The target is a flavin reductase, or possibly one domain of it: MTTHGPVLPMWSCGGCGGPWPCATRRHELRAEFAGTPVSLALYMGSYLVWAAEDLTWVPAGLLHRRFLGWVR

The starting binder is a nanobody (VHH): QVQLVESGGGLVQPGGSLRLSCAASGFTSSYYDMGWYRQAPGKQRELVARFFSFGTIIYADSVKGRFTISGDNAKNTVYLQMNSLKPEDTAVYYCNANELIRGSGGGIYHYWGQGTQVTVSS

Modelled complex:
Amino acid sequence: MTTHGPVLPMWSCGGCGGPWPCATRRHELRAEFAGTPVSLALYMGSYLVWAAEDLTWVPAGLLHRRFLGWVR
Amino acid sequence: QVQLVESGGGLVQPGGSLRLSCAASGFTSSYYDMGWYRQAPGKQRELVARFFSFGTIIYADSVKGRFTISGDNAKNTVYLQMNSLKPEDTAVYYCNANELIRGSGGGIYHYWGQGTQVTVSS
Repeated sequence: MTTHGPVLPMWSCGGCGGPWPCATRRHELRAEFAGTPVSLALYMGSYLVWAAEDLTWVPAGLLHRRFLGWVR
Repeated sequence: QVQLVESGGGLVQPGGSLRLSCAASGFTSSYYDMGWYRQAPGKQRELVARFFSFGTIIYADSVKGRFTISGDNAKNTVYLQMNSLKPEDTAVYYCNANELIRGSGGGIYHYWGQGTQVTVSS
């Protein structure tokens, strides 16, 4: 179990306080999905859809970069 | 309390089939994903397949075409049909679920099953 999960509705990281997914969570997820970046992108894209329901004031491009820009 | 109840593991010959089930009880949210990870002795745990409650499905490349995950949202249950099994599929298979609890103080909550042994041996 990770201690770097999001705290809703702001989606801040519960472990480090910054925006989720934080650097630690990104590292954990890269390890979990090692060698399968398309699968990681689908996983994070699903959470982006859910986060967008809370973060309605964040421009879509910024939210996309936050959730998906680090996957590559 | 959320609990994951796994079933369906066992011993099978190469080329055989098994069907795993994982039922979640205690979810309070319709925002979840469930799936299967596996861990062979001396190896790190790896993703096998995931099912998101709104219909998205993910497979590891090593199982595509042989394994099929499906979900029954009414029962909060996922199934993994494993066909054309190989010795390299031998592992403990763990059900995993992520539940998104919305609202103030909400988050993603992680749950794991106890694991079920799948052994593919001639």

The target's site is largely helical, with aromatic Y43, Y47 and W50 followed by acidic E53 and D54, and it takes in a strand running through P6 and L8. All three of the nanobody's binding loops, CDR1 to CDR3, reach it, as does part of the framework. Residues are numbered sequentially along each chain, not by an antibody scheme.

Nothing here has been measured: every structure and outcome is a computer prediction. Each mutant is made from, and compared with, the best design so far, called the parent sequence.

What does I57H+S104K do, with one mutation in CDR2 and one in CDR3?

Result: The mutant is predicted to bind better and becomes the parent sequence. Before and after, position 57 only grazes target L42, and position 104 target L8 and P9. Binder N98 even loses a hydrogen bond to target Y47, so the contacts don't explain the gain.

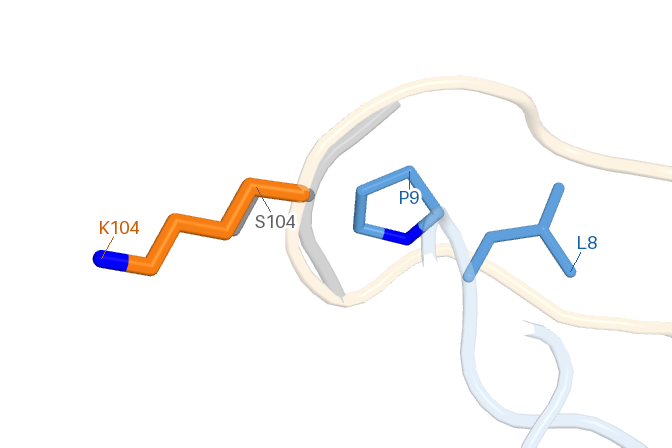
S104K beside target L8 and P9, with the old side chain in gray, the new one in orange and target residues in blue. Dashes in these pictures mark polar contacts in a single prediction; the description keeps to bonds found in a majority of the models.

How does F52Y+I108T fare?

Result: The modelled interaction gets much weaker, and the nanobody cannot be placed reliably. Binder F52 lay against target Y43, S46, Y47 and W50, and I108 against target P6, W20 and Y47. Both mutations bring a hydroxyl into largely nonpolar surroundings, and either could be responsible.

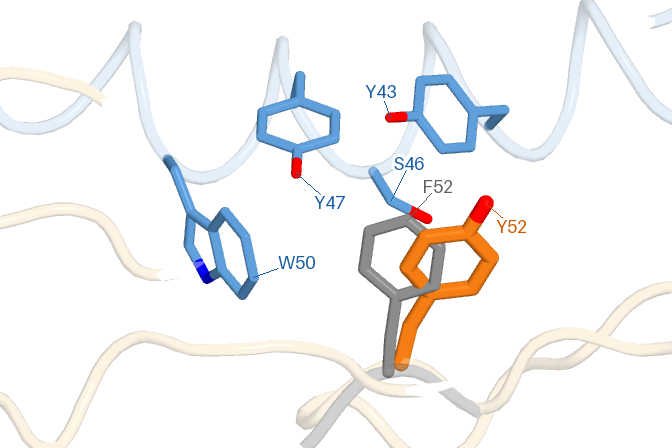
F52Y laid onto the parent's pose, with target Y43, S46, Y47 and W50.

What about F54V+G107N?

Result: This mutant is predicted to bind worse. In CDR2, valine keeps the phenylalanine's contacts with target S46 and W50 and adds V49, while N107 in CDR3 stays at the edge of the target's strand. Binder T56 gains contacts with target L42 and S46, but binder Y37, L47 and R50 lose their packing against target E32, F33 and Y43, respectively. The nanobody may have shifted at the framework's expense.

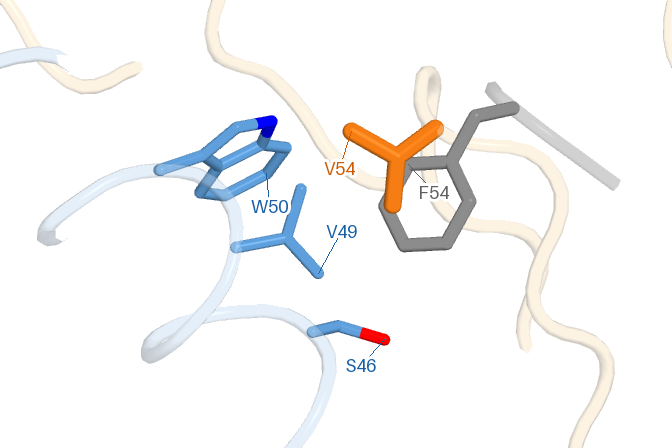
F54V with target S46, V49 and W50.

What happens with Y31R+I58W?

Result: Predicted binding is far worse, with no trustworthy model of the complex. In CDR1, Y31 rested against target W50 and hydrogen-bonded to E53. Arginine could pair with that acid but lacks the ring. In CDR2, I58 fitted against target S39, L42 and Y43, where tryptophan may be too bulky.

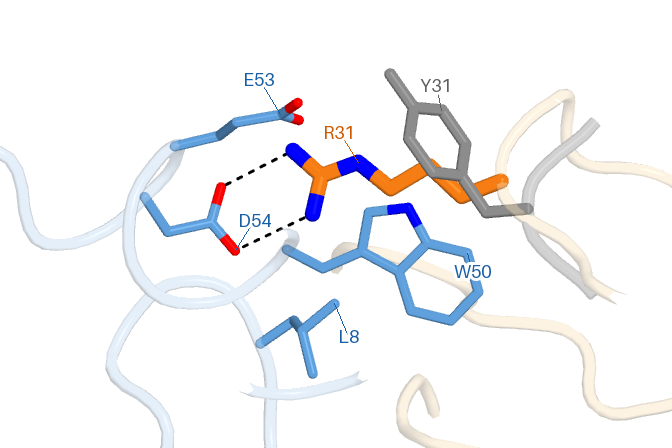
Y31R with target L8, W50, E53 and D54.

Where does D33L+L100Q lead?

Result: The pair is predicted to bind much more weakly, and its placement is uncertain. Leucine cannot make binder D33's hydrogen bond to target Y47. Glutamine puts a polar amide where L100, in CDR3, sat among target L8, W11 and W50. Each swap plausibly mismatches its surroundings.

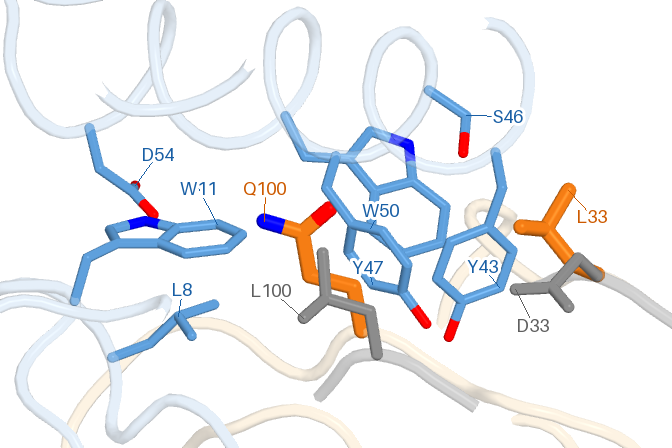
L100Q and D33L with target L8, W11, Y43, S46, Y47, W50 and D54.

What is the effect of T56I+G105D?

Result: The modelled interaction gets far weaker, and no dependable pose emerges. Binder T56 only brushed target S46, whereas G105 made a backbone-to-backbone hydrogen bond with target L8. Aspartate adds charge and restricts backbone angles, which might disturb that pairing, though T56I could also contribute.

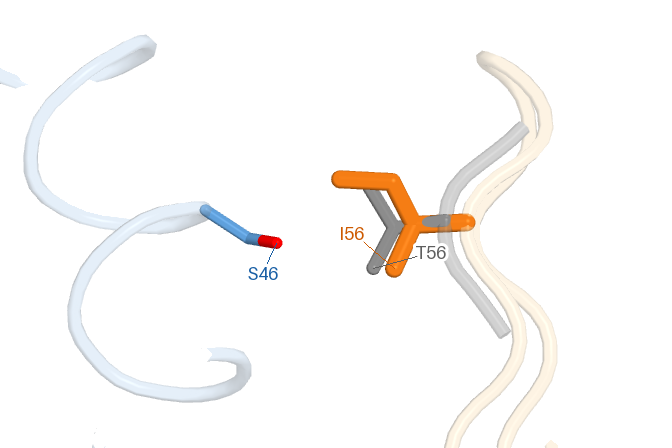
T56I beside target S46.

What does G106Q do on its own?

Result: It is predicted to bind worse. Binder G106 hydrogen-bonded to target L8 through the backbone, but glutamine only skims L8 and P9, and neighboring G105 loses its bond to L8 too. Among other shifts, binder N98 trades target Y43 for Y47 as its hydrogen-bond partner. Glycine's flexibility probably lets this loop lie along the target's strand.

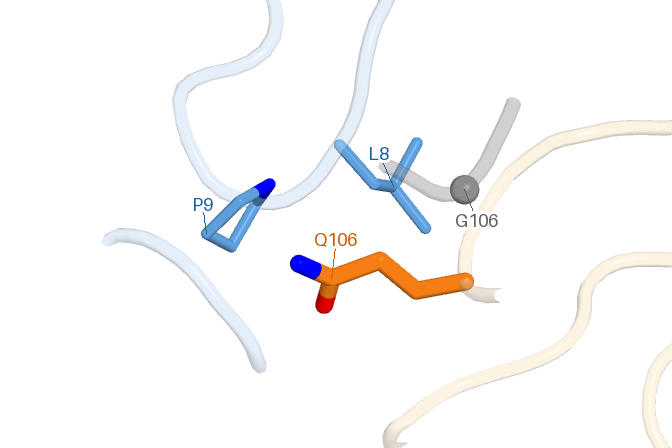
G106Q with target L8 and P9.

And Y59W, in CDR2?

Result: The mutant is predicted to bind far more weakly. Tyrosine and tryptophan both hydrogen-bond to target S39 through the binder's backbone, so the contacts leave the drop unexplained.

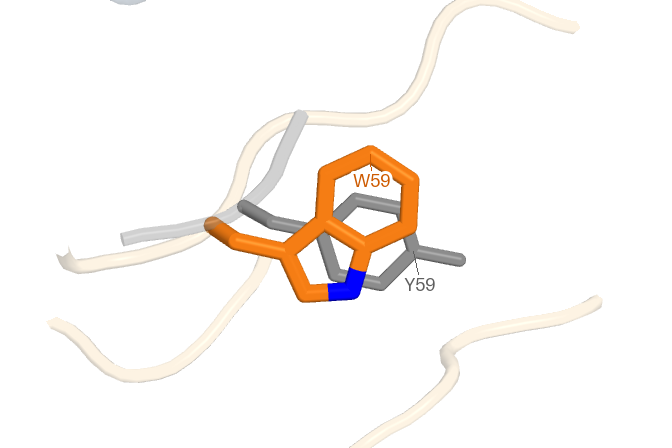
Y59W, with no target residue near enough to be drawn.

How does CDR3 respond to L100F+R102Y?

Result: The modelled interaction gets much weaker, leaving the binding mode unresolved. Binder R102 formed salt bridges with target E53 and D54 and a hydrogen bond to the backbone of W50, and tyrosine has no charge to offer those acids. Phenylalanine may also crowd the space L100 filled between target L8, W11 and W50.

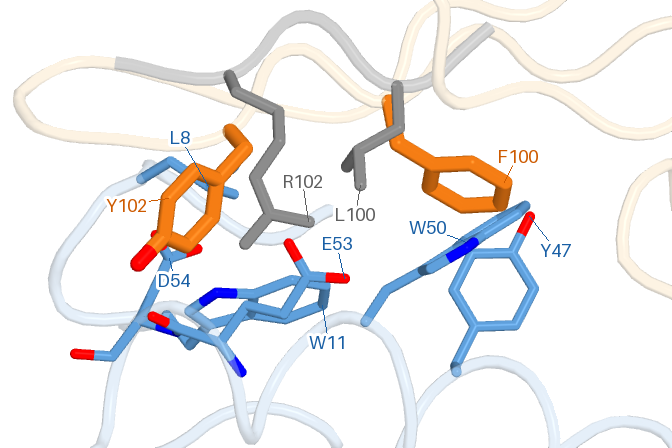
R102Y and L100F laid onto the parent's pose, with target L8, W11, Y47, W50, E53 and D54.

What comes of R50Q+G107K?

Result: It is predicted to bind much worse, without a credible pose. Binder R50, in CDR2, lay against target Y43, and glutamine is shorter and lacks the charge that favors an aromatic face. G107 had only glancing contact with target P6 and L8, but replacing it could reshape CDR3.

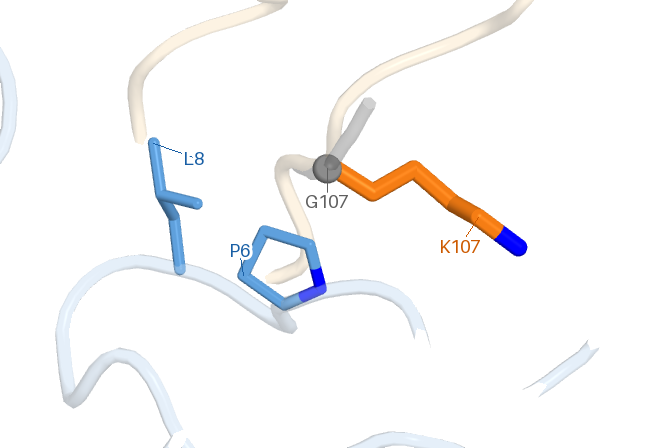
G107K with target P6 and L8.

What if the mutations are D33M+L100V?

Result: Predicted binding is far weaker, and the nanobody finds no well-defined position. Methionine is a poor substitute for binder D33 as a hydrogen-bond partner of target Y47. Valine keeps position 100 nonpolar but may be too short to span target L8, W11 and W50.

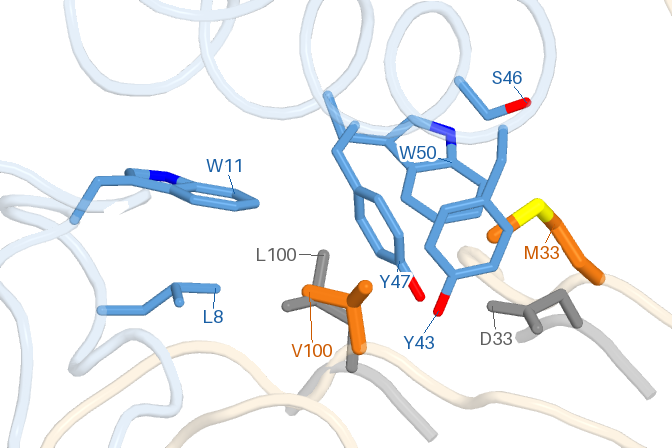
L100V and D33M with target L8, W11, Y43, S46, Y47 and W50.

What does I108L alone do in CDR3?

Result: This mutant is predicted to bind more tightly and becomes the parent sequence. Leucine keeps isoleucine's contacts with target P6 and Y47 and gives up W20. No new contact accounts for the gain, but moving the side chain's branch away from the backbone may ease the fit while keeping it hydrophobic.

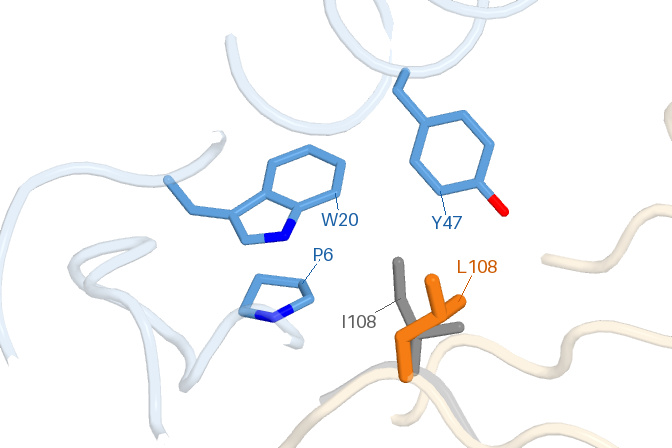
I108L with target P6, W20 and Y47.

How about Y32H+Y109L?

Result: The modelled interaction gets weaker. Binder position 32 has only a light touch on target W50 with either residue, and position 109 has no lasting target contact. The contacts offer no explanation, though the tyrosines might help support CDR1 and CDR3.

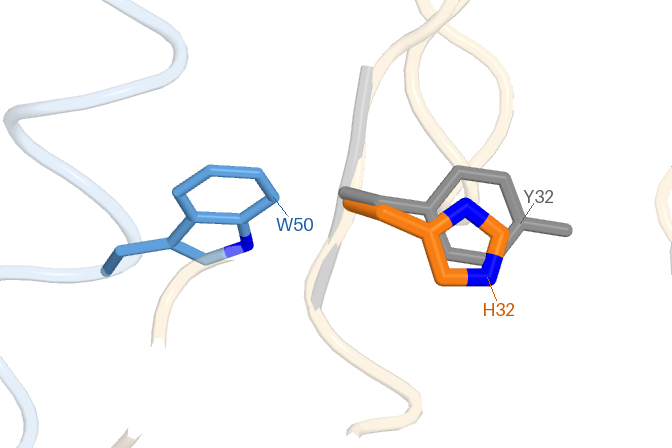
Y32H beside target W50.

What follows from G103S+L108N?

Result: The pair is predicted to bind far worse. Serine loses binder G103's faint contact with target L8 and P9. Asparagine at 108 keeps target P6 but loses Y47, and binder G105 loses its backbone bond to target L8. As with the earlier threonine, a polar residue may suit position 108 poorly, but neither was tried alone.

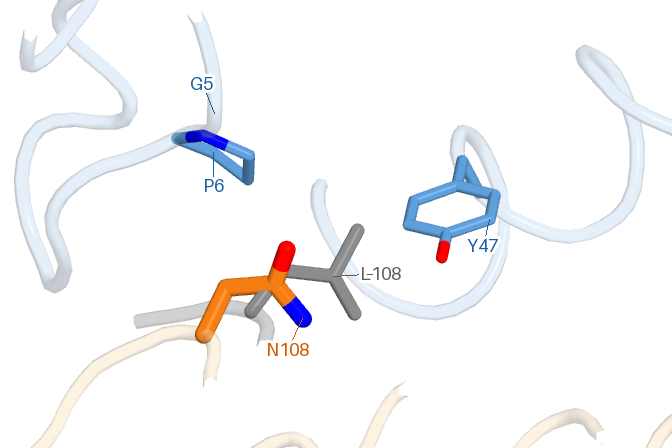
L108N with target G5, P6 and Y47.

What does I101S+R102Y do to CDR3?

Result: It is predicted to bind much more weakly. Binder position 101 remains marginal, near target L8. Tyrosine at 102 lies against target L8, giving up arginine's salt bridges to E53 and D54 and its bond to the W50 backbone. Binder G105's bond to target L8 also goes. Both mutants carrying R102Y do badly, which suggests that the charge matters.

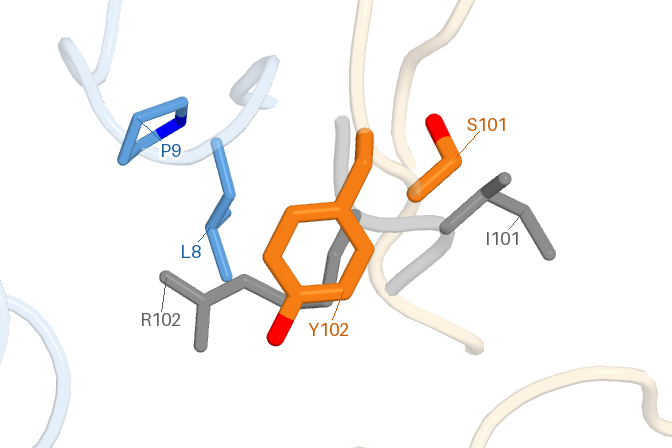
R102Y and I101S with target L8 and P9, the old binder laid onto the new pose.

How does Y31I+F54P turn out?

Result: The modelled interaction gets far weaker, and the complex is too uncertain to inspect. Isoleucine cannot make binder Y31's hydrogen bond to target E53. Proline removes the F54 ring from target S46 and W50 and may distort CDR2. Together they strip two aromatic neighbors from target W50.

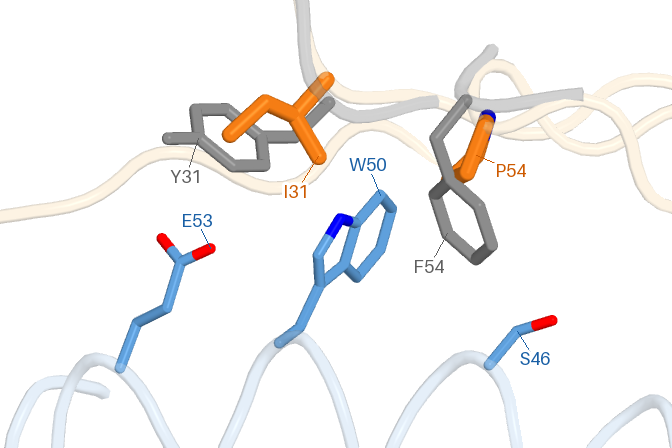
Y31I and F54P with target S46, W50 and E53.

What happens with Y59W+G103Q?

Result: The mutant is predicted to bind worse. Binder W59 keeps the backbone bond to target S39, Q103 grazes target L8 but no longer P9, and binder R102 picks up contact with target L8. The loss is milder than for Y59W alone, but the parent sequence has changed too, so G103Q cannot be credited.

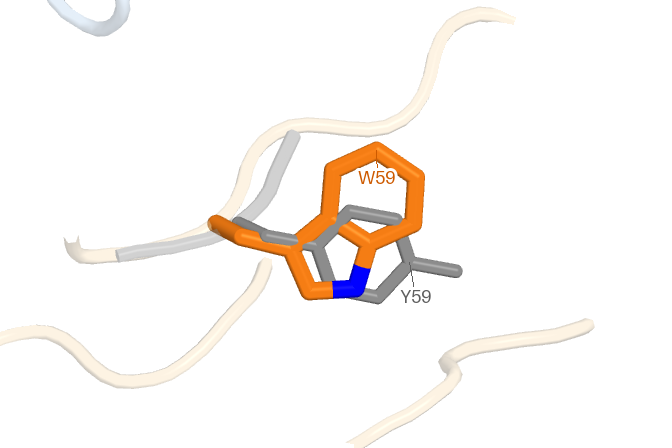
Y59W, with no target residue within drawing range.

What about Y32K+L100V?

Result: Predicted binding is much worse, and no reliable pose is found. Binder Y32 was only just in reach of target W50, while L100 nestled against target L8, W11 and W50. Shortening the leucine is a plausible cause, though the other mutant that changed Y32 also lost ground.

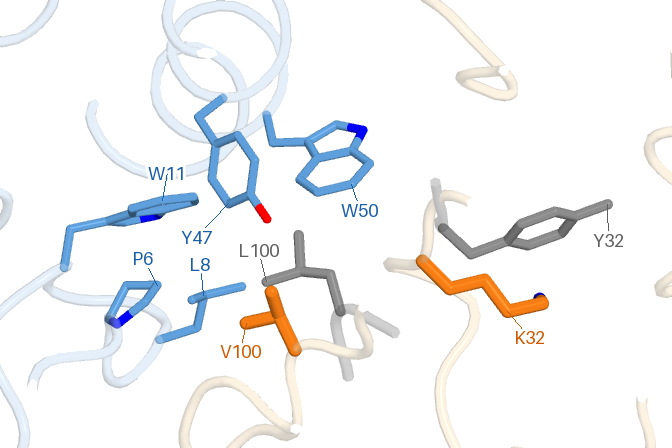
L100V and Y32K with target P6, L8, W11, Y47 and W50.

How does CDR2 respond to F52Q+H57T?

Result: The modelled interaction gets stronger, and this mutant becomes the parent sequence. Glutamine exchanges the phenylalanine's packing against target Y43, S46, Y47 and W50 for a hydrogen bond to S46, while position 57 still only brushes target L42. The loop seems to resettle: binder S53 meets target W50, F54 moves from target S46 to V49, and T56 meets target L42. Binder Y59 loses its bond to target S39, and H110 its contact with target T2. A flexible amide may suit this spot better than the rigid tyrosine tried earlier, though H57T may share the credit.

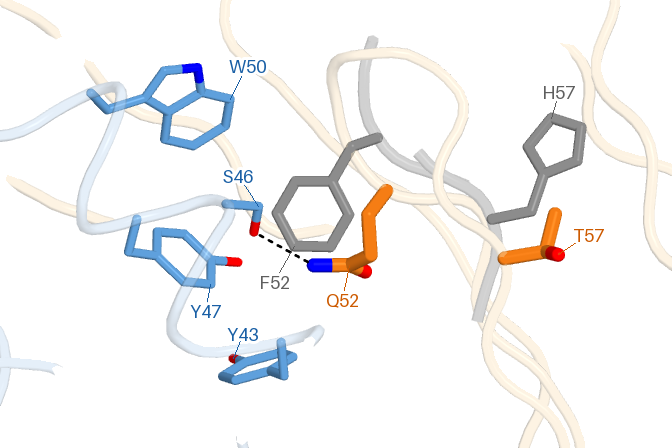
F52Q and H57T with target Y43, S46, Y47 and W50.

That mutant is the best design overall. It carries F52Q+I57T+S104K+I108L relative to the start and is predicted to bind far better, with a confidently modelled interface.

Its sequence is: QVQLVESGGGLVQPGGSLRLSCAASGFTSSYYDMGWYRQAPGKQRELVARFQSFGTTIYADSVKGRFTISGDNAKNTVYLQMNSLKPEDTAVYYCNANELIRGKGGGLYHYWGQGTQVTVSS

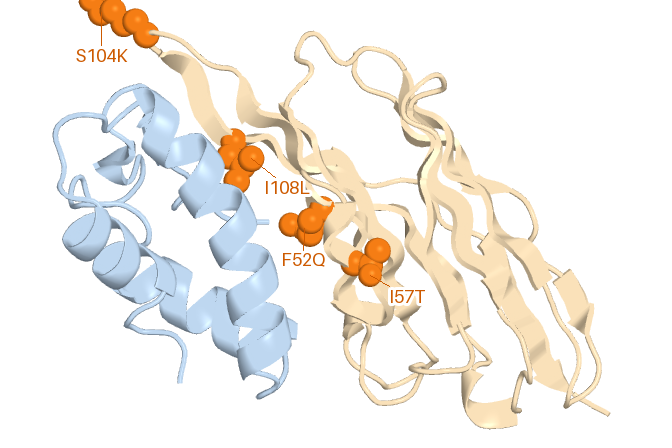
The whole final complex, with the target in pale blue, the binder in pale orange and side chains that differ from the start as orange spheres.

So what does this target want? On its helical face, the predictions favor binder Y31 and F54 against target W50, I58 against target L42 and Y43, and R50 beside target Y43. Polar partners complete that face: binder D33 and N98 for the target's tyrosine hydroxyls, Q52 for target S46, and positively charged R102 for the acidic patch at target E53 and D54. Framework Y37 and L47 cover target E32 and F33.

Along the target's strand, the predictions favor glycines at binder 105 and 106, whose backbones pair with target L8. They also favor medium-sized hydrophobic side chains nearby: leucine at 100 among target L8, W11 and W50, and leucine at 108 against target P6 and Y47.

The clearest things to avoid are G106Q and Y59W, each predicted to weaken binding on its own. Paired mutations give less certain warnings against replacing Y31, D33, L100 or R102, making 108 polar, or adding side chains at the other CDR3 glycines. Light contact is no guarantee of freedom: positions 57 and 104 accept changes, but both mutants altering Y32 are predicted to bind worse.